# Editing a nanobody against a LysR family regulator

The starting design is a 119-residue nanobody that sets all three CDR loops against a mostly helical surface of a LysR family transcriptional regulator from Actinomycetes. Every structure and binding effect described here comes from computation, with no laboratory measurement.

Target: MDVKQLTALVAVADAGSVTRAAELLHLVQPAVTRQIHTLEQELGVPPFERSRAGMELTEPGRLMLERARRVLAELERSRAEIRPNPECCRES

Starting nanobody: QVKLQESGGGLVQPGESLTLSCAVSVRTSSLSRTGWYRQAPGKQREMVASIYANGGTEYLDSVKGRFTVSRDNTKNTVKLQMNSLKPEDTAIYYCNAREVTGLTYTEYWGQGTQVTVSS

A model of the two together, with the target as the first chain:
């Protein structure tokens, strides 16, 4: 389980579909699906399930999403604290 | 580089309302989440409100029913309507945005706007 898989989980949840998540990620849909599939294999349960409205979180998916958001935010906070410049988090 | 600029802060009396606005330098439709955090003196920064790419929202428990976050993707702005303000709402309020491009999780922050509710 790695940061890329967790980021894909968050992107799909935030976007509500793989199609929109791929747009936010600037990836093709198969790449997003592969990250979610790899995460599913590690969890032993699917984080999403198909419905008539598209992708929905399963109960394990909701639990994992809450933790993923905290982990990713904590990693970003750590980078910000190591770089104490107010603009340090992103230079583009 | 995503730049965020807050406005609308100020000094108000308890029970009054304020609207905070955040101008975003990129299309807000390209962001996975936008929202507001606040930091009171001597306290840790805390999430106040989030709005996700799918339109879903999340709020800090102590502001539910009083605060409403909204996003206008045509104007690339995020707003926080704050009603029934209390002295404990006094803080610097920060606009925040999340980008996930390339499976890289990144957060951007505005410089903050002061909200002061008189006791």
């Amino acid at each position: 389980m790695d940061v890329k898989q967790l980021t894909a989980l968050v992107a799909v949840a935030d976007a509500g579909s793989v199609t929109r998540a791929a747009e936010l990620l600037h990836l093709v849909q198969p790449a997003v699906t592969r990250q979610i599939h790899t995460l599913e294999q590690e969890l032993g349960v699917p984080p999403f399930e198909r419905s008539r409205a598209g992708m929905e979180l399963t109960e394990p998916g909701r639990l994992m999403l809450e933790r993923a958001r905290r982990v990713l935010a904590e990693l970003e906070r750590s980078r910000a604290e190591i770089r104490p410049n107010p603009e340090c988090c992103r230079e583009s | 580089q995503v730049k965020l600029q807050e406005s609308g802060g100020g000094l108000v009396q308890p029970g009054e309302s304020l609207t905070l606005s955040c101008a975003v330098s990129v299309r807000t439709s390209s962001l996975s989440r936008t929202g507001w955090y606040r930091q009171a003196p001597g306290k840790q920064r805390e999430m106040v409100a989030s709005i996700y790419a799918n339109g879903g929202t999340e709020y800090l428990d102590s502001v539910k029913g009083r605060f409403t976050v909204s996003r206008d993707n045509t104007k690339n702005t995020v707003k926080l309507q704050m009603n029934s303000l209390k002295p404990e709402d006094t803080a610097i309020y920060y606009c925040n945005a999340r980008e996930v491009t390339g499976l890289t999780y990144t957060e951007y922050w505005g410089q903050g706007t002061q909200v002061t509710v008189s006791s």

Residues are numbered sequentially along each chain, not by an antibody scheme. The target's D14 sits at a crossroads: the nanobody's S32 (CDR1) and Y52 (CDR2) rest against it, A53 and N54 hydrogen-bond to its backbone, and R98 (CDR3) forms a salt bridge with it. Further along CDR3, V100 through L103 cover the target's patch around K4, T7, L25 and L27, while Y105 and E107 reach the helix bearing L72, E76 and R79.

## CDR3 and CDR2 side chains

What does E107→N do near the end of CDR3? Computed binding drops steeply. The glutamate lies against the target's E76 and makes a backbone hydrogen bond to it, whereas with the shorter, neutral asparagine the nanobody finds no reliable placement. That leaves no new contacts to explain the loss, and the starting design remains the current lead.

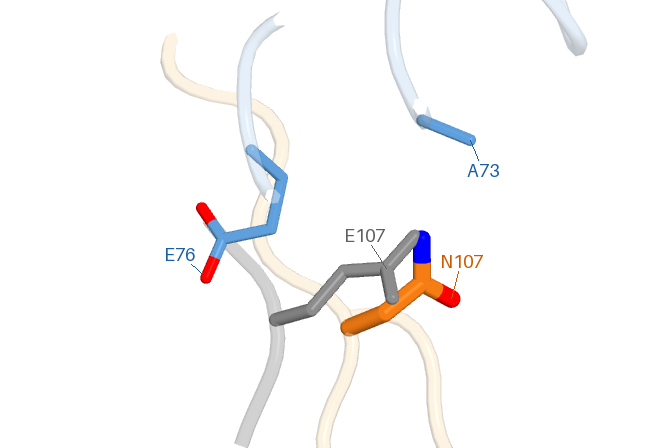
E107→N beside the target's A73 and E76, with the old side chain gray, the new one orange and target residues blue. The close-ups each come from a single predicted structure, whose polar contacts are dashed; the text goes by what most predictions agree on, which may be fewer bonds.

How does L103→W fare in the middle of CDR3? This candidate is inferior by the score. Leucine nestles among the target's K4, T7, A8, L25, L27 and Q35. Tryptophan reaches A31 and V32 but gives up L25, and the nanobody's V100 loses T7 and L24. The larger ring may unsettle the loop around it.

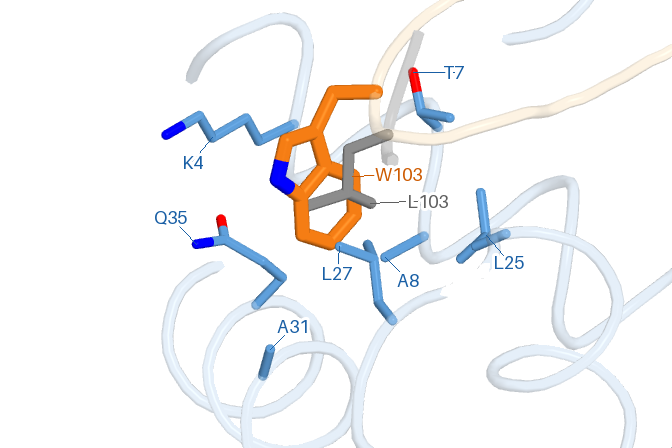
L103→W among the target's K4, T7, A8, L25, L27, A31 and Q35.

What about an acid there, L103→D? The predicted effect is strongly negative, and no dependable complex emerges. Although the target's K4 is close, the leucine's surroundings are largely nonpolar and probably cannot repay the cost of stripping water from a carboxylate.

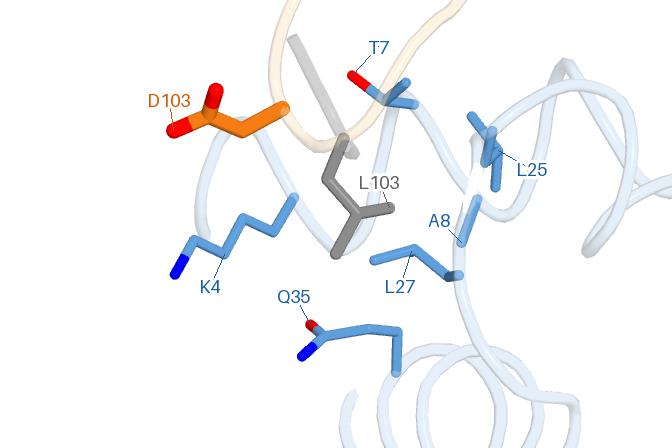
L103→D with the target's K4, T7, A8, L25, L27 and Q35.

Over in CDR2, what follows from Y52→S? Computed binding goes down sharply. Tyrosine spans the target's D14 and R69, while serine meets only A15. The nanobody shifts, with N54 picking up G16 and CDR3 losing L24, A8 and Q35, which suggests that the ring helps set the docking angle.

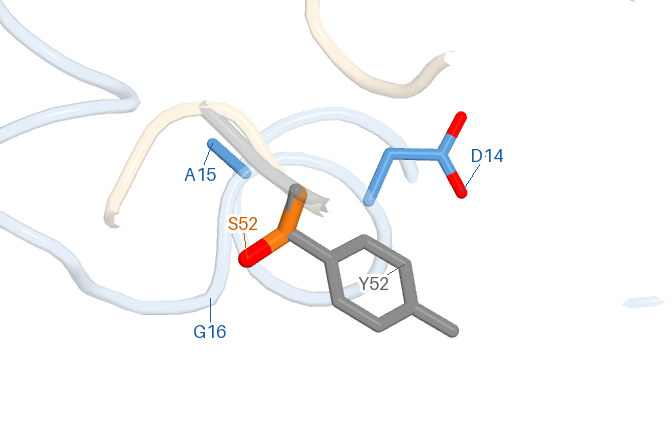
Y52→S near the target's D14, A15 and G16, with the old binder laid onto the new pose.

Back in CDR3, how does L103→K compare? It is far inferior by the score, with no trustworthy binding arrangement. Lysine would bring a positive charge near the target's K4, but since both charges fare badly, losing leucine's hydrophobic fit is the simpler inference.

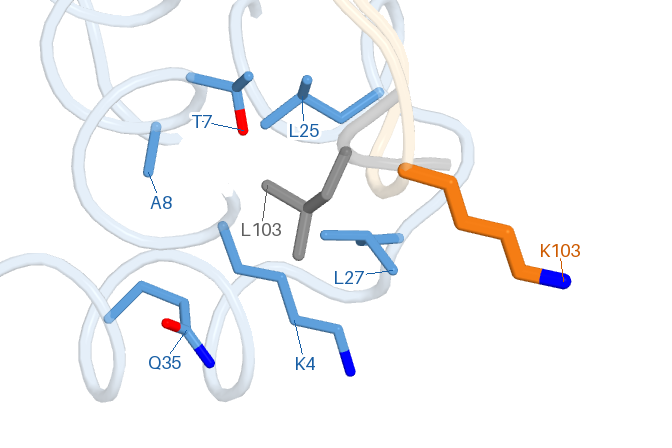
L103→K with the target's K4, T7, A8, L25, L27 and Q35.

## Around the target's D14 and K4

Does R33→K in CDR1 make a difference? Computed binding goes up, and this candidate becomes the current lead. Both side chains are positive and both only graze the target's D14, so the contacts do not explain the gain.

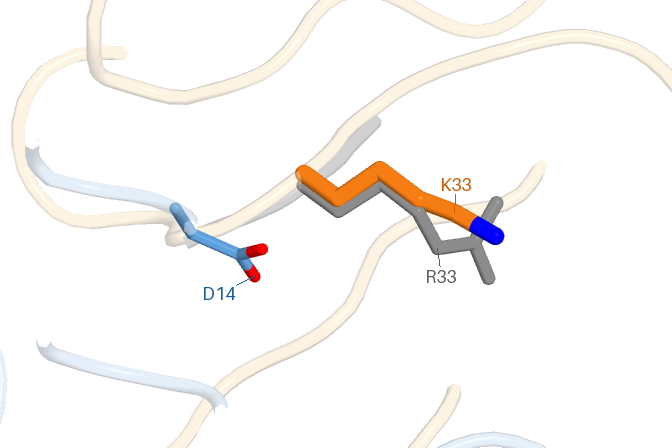
R33→K next to the target's D14.

With K33 in place, what does G102→E do in CDR3? The predicted effect is positive, and the edit joins the current lead. Glycine's backbone hydrogen bond to the target's L25 gives way to one with T7, while the glutamate lies along K4 and L27 and forms a salt bridge with K4. Elsewhere, the nanobody's A53 gains A15 and R20 and its Y105 gains V10, though Y52, V100 and T101 each lose a contact. The new charge pair plausibly helps outweigh those losses.

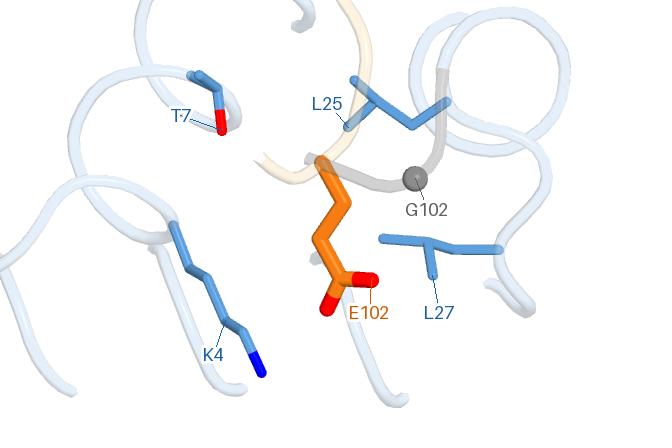
G102→E among the target's K4, T7, L25 and L27.

What happens with S32→G in CDR1? Computed binding falls a long way. In the current lead, serine both touches and hydrogen-bonds to the target's D14, but glycine merely brushes D14 and L24. The nanobody's N54 also moves its backbone bond from D14 to A15. Lost packing and a more flexible loop could each contribute.

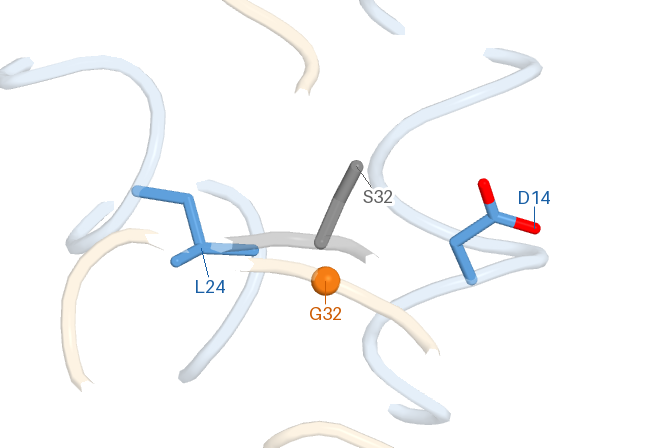
S32→G near the target's D14 and L24.

## The edges of the interface and the K4 patch

How does T106→Y fare late in CDR3? The predicted effect is large and negative. Threonine sits against the target's E76, whereas tyrosine only skims E76 and R79. The nanobody's T104 gains a hydrogen bond to R79, among other new contacts, but Y105 leaves V10 and A53 leaves A15. The bulky ring may be nudging the loop out of position.

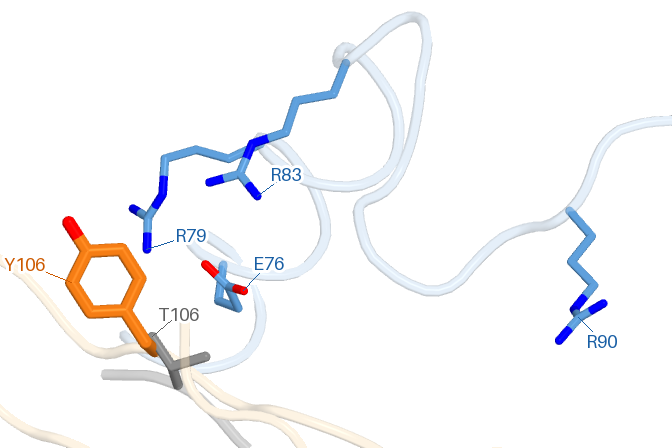
T106→Y with the target's E76, R79, R83 and R90.

And S29→V in CDR1? The score is essentially unchanged, so the current lead keeps its serine. Serine hardly reaches the target's L24, and valine hardly reaches R20 and L24, consistent with a peripheral position.

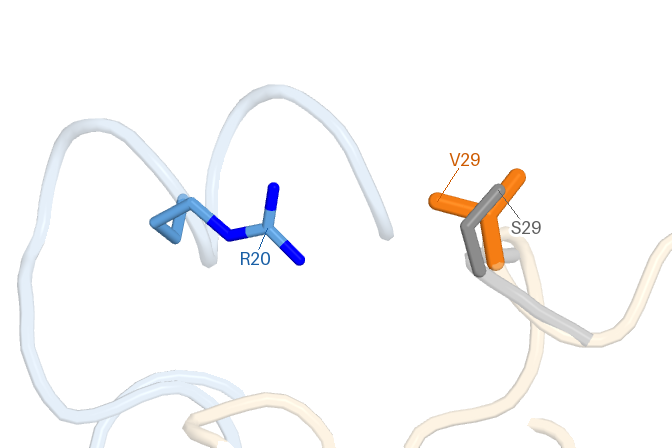
S29→V near the target's R20.

What if the acid at 102 is shortened, E102→D? Computed binding holds about level, and E102 stays. Aspartate lacks the salt bridge to the target's K4 but restores the backbone bond to L25, along with the starting design's contacts from Y52, V100 and T101. The loop appears to have two comparable arrangements, so the salt bridge is not indispensable.

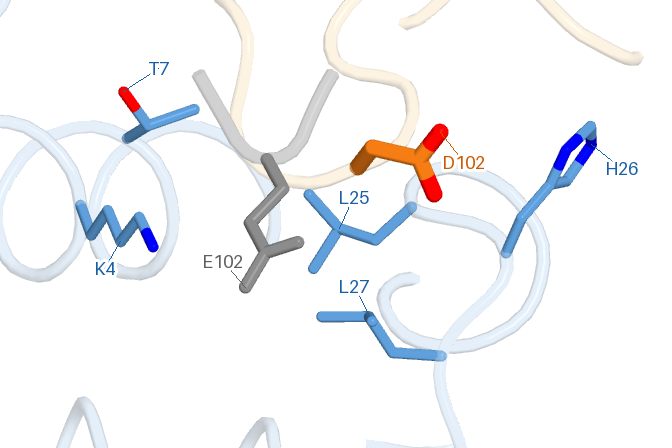
E102→D among the target's K4, T7, L25, H26 and L27.

How about an aromatic ring, E102→Y? This candidate is markedly inferior by the score. Tyrosine keeps the contacts with the target's K4, L27 and T7 but has no salt bridge, and the nanobody's A53 and V100 lose R20 and L25, respectively. Unlike aspartate, it gives up the negative charge without recovering the L25 backbone bond, which may account for the difference.

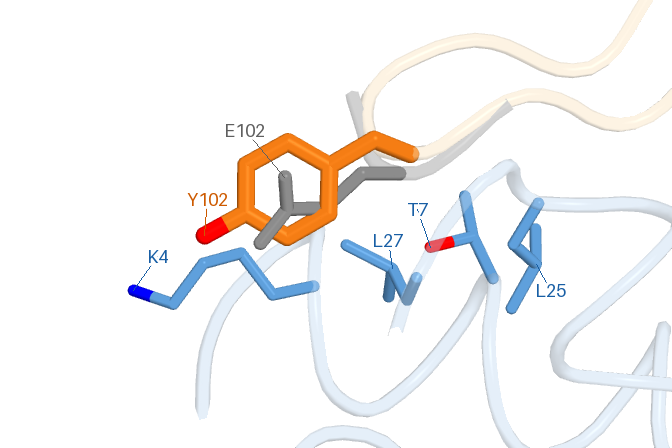
E102→Y among the target's K4, T7, L25 and L27.

Returning to position 107, what does E107→L do? The predicted effect is neutral, and the edit is not kept. The backbone hydrogen bond to the target's E76 disappears, and leucine makes no lasting contact. Neither that bond nor the charge seems essential here, leaving the asparagine result, obtained on the starting design, unexplained.

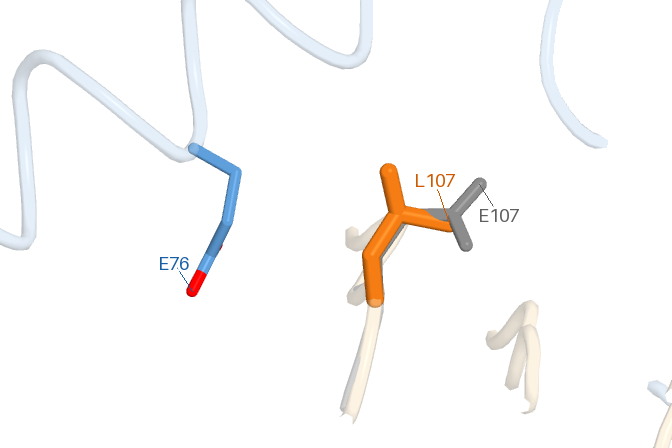
E107→L beside the target's E76.

## The D14 region and the neighboring helices

What comes of N54→S in CDR2? It is superior by the score and becomes the current lead. Serine makes the same backbone hydrogen bond to the target's D14 and the same contact with A15. A smaller side chain might sit more easily at this helix end, but the contacts reveal no cause.

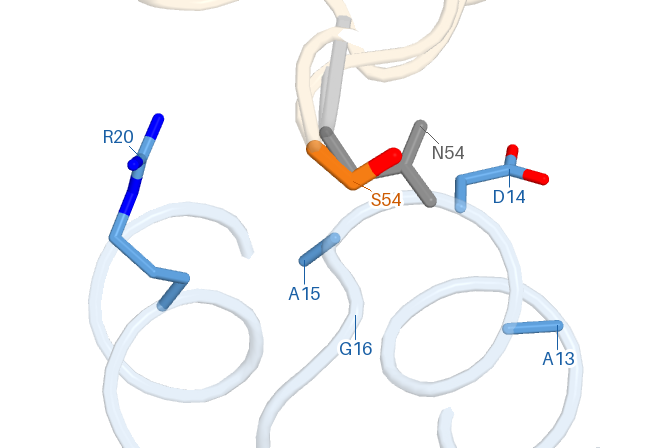
N54→S with the target's A13, D14, A15, G16 and R20.

How does Y105→W work out in CDR3? Computed binding goes down. Tyrosine lies against the target's V10, R69, L72 and A73. Tryptophan trades R69 for E76 and adds a backbone bond to R79, but the nanobody's S32 loses its hydrogen bond to D14 and E102 its packing against K4. Accommodating the larger ring seems to cost more than the new contacts return.

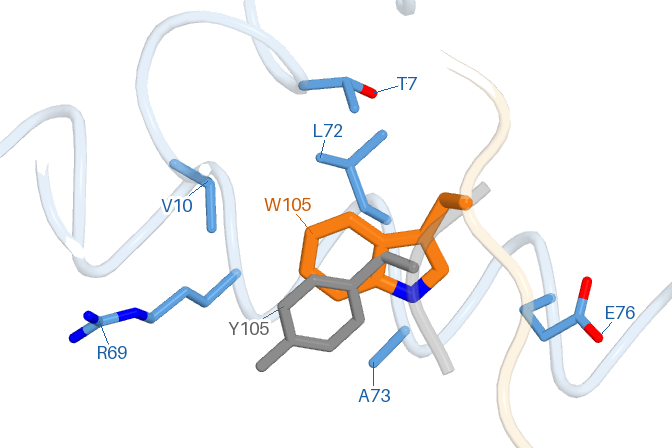
Y105→W among the target's T7, V10, R69, L72, A73 and E76.

What does S32→A do in CDR1? The score stays about the same, and serine is retained. Alanine loses the hydrogen bond to the target's D14 but still rests against it. Set beside glycine, this suggests that having a small side chain matters more than having the hydroxyl.

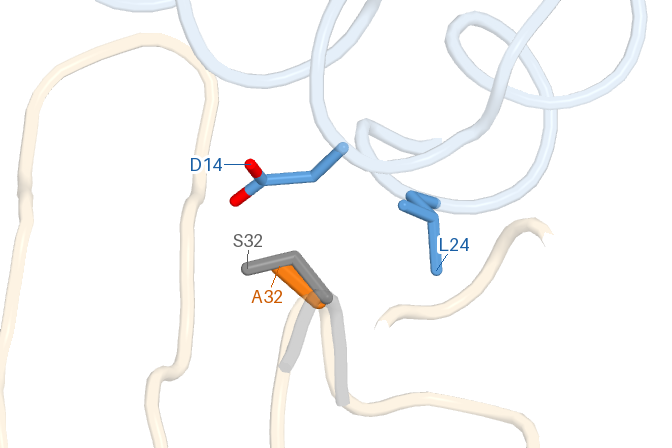
S32→A near the target's D14 and L24.

## What this target wants

The best design carries R33→K + G102→E + N54→S. Its computed binding is far above that of the start, and its interface is predicted with confidence.

Final nanobody: QVKLQESGGGLVQPGESLTLSCAVSVRTSSLSKTGWYRQAPGKQREMVASIYASGGTEYLDSVKGRFTVSRDNTKNTVKLQMNSLKPEDTAIYYCNAREVTELTYTEYWGQGTQVTVSS

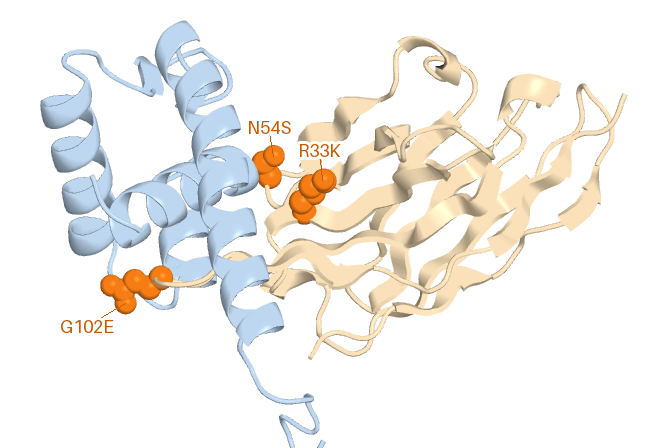
The final complex, with the target pale blue, the nanobody pale orange and side chains that differ from the start as orange spheres.

The predictions favor a binder that surrounds the target's D14, with serine or alanine at 32, tyrosine at 52, and backbone hydrogen bonds from 53 and 54. R98 adds a salt bridge, though it is never varied. Serine at 54 and lysine at 33 are preferred for reasons the contacts leave open.

In CDR3, they favor an acid at 102 near the target's K4, leucine at 103, tyrosine at 105 against the target's V10 and L72, and threonine at 106. The leucine preference comes from the starting design, and in the final one L103 touches only K4. Valine at 29 and leucine at 107 are tolerated. The choices predicted to weaken binding are a charge at 103, tryptophan at 103 or 105, tyrosine at 102 or 106, glycine at 32, serine at 52 and asparagine at 107.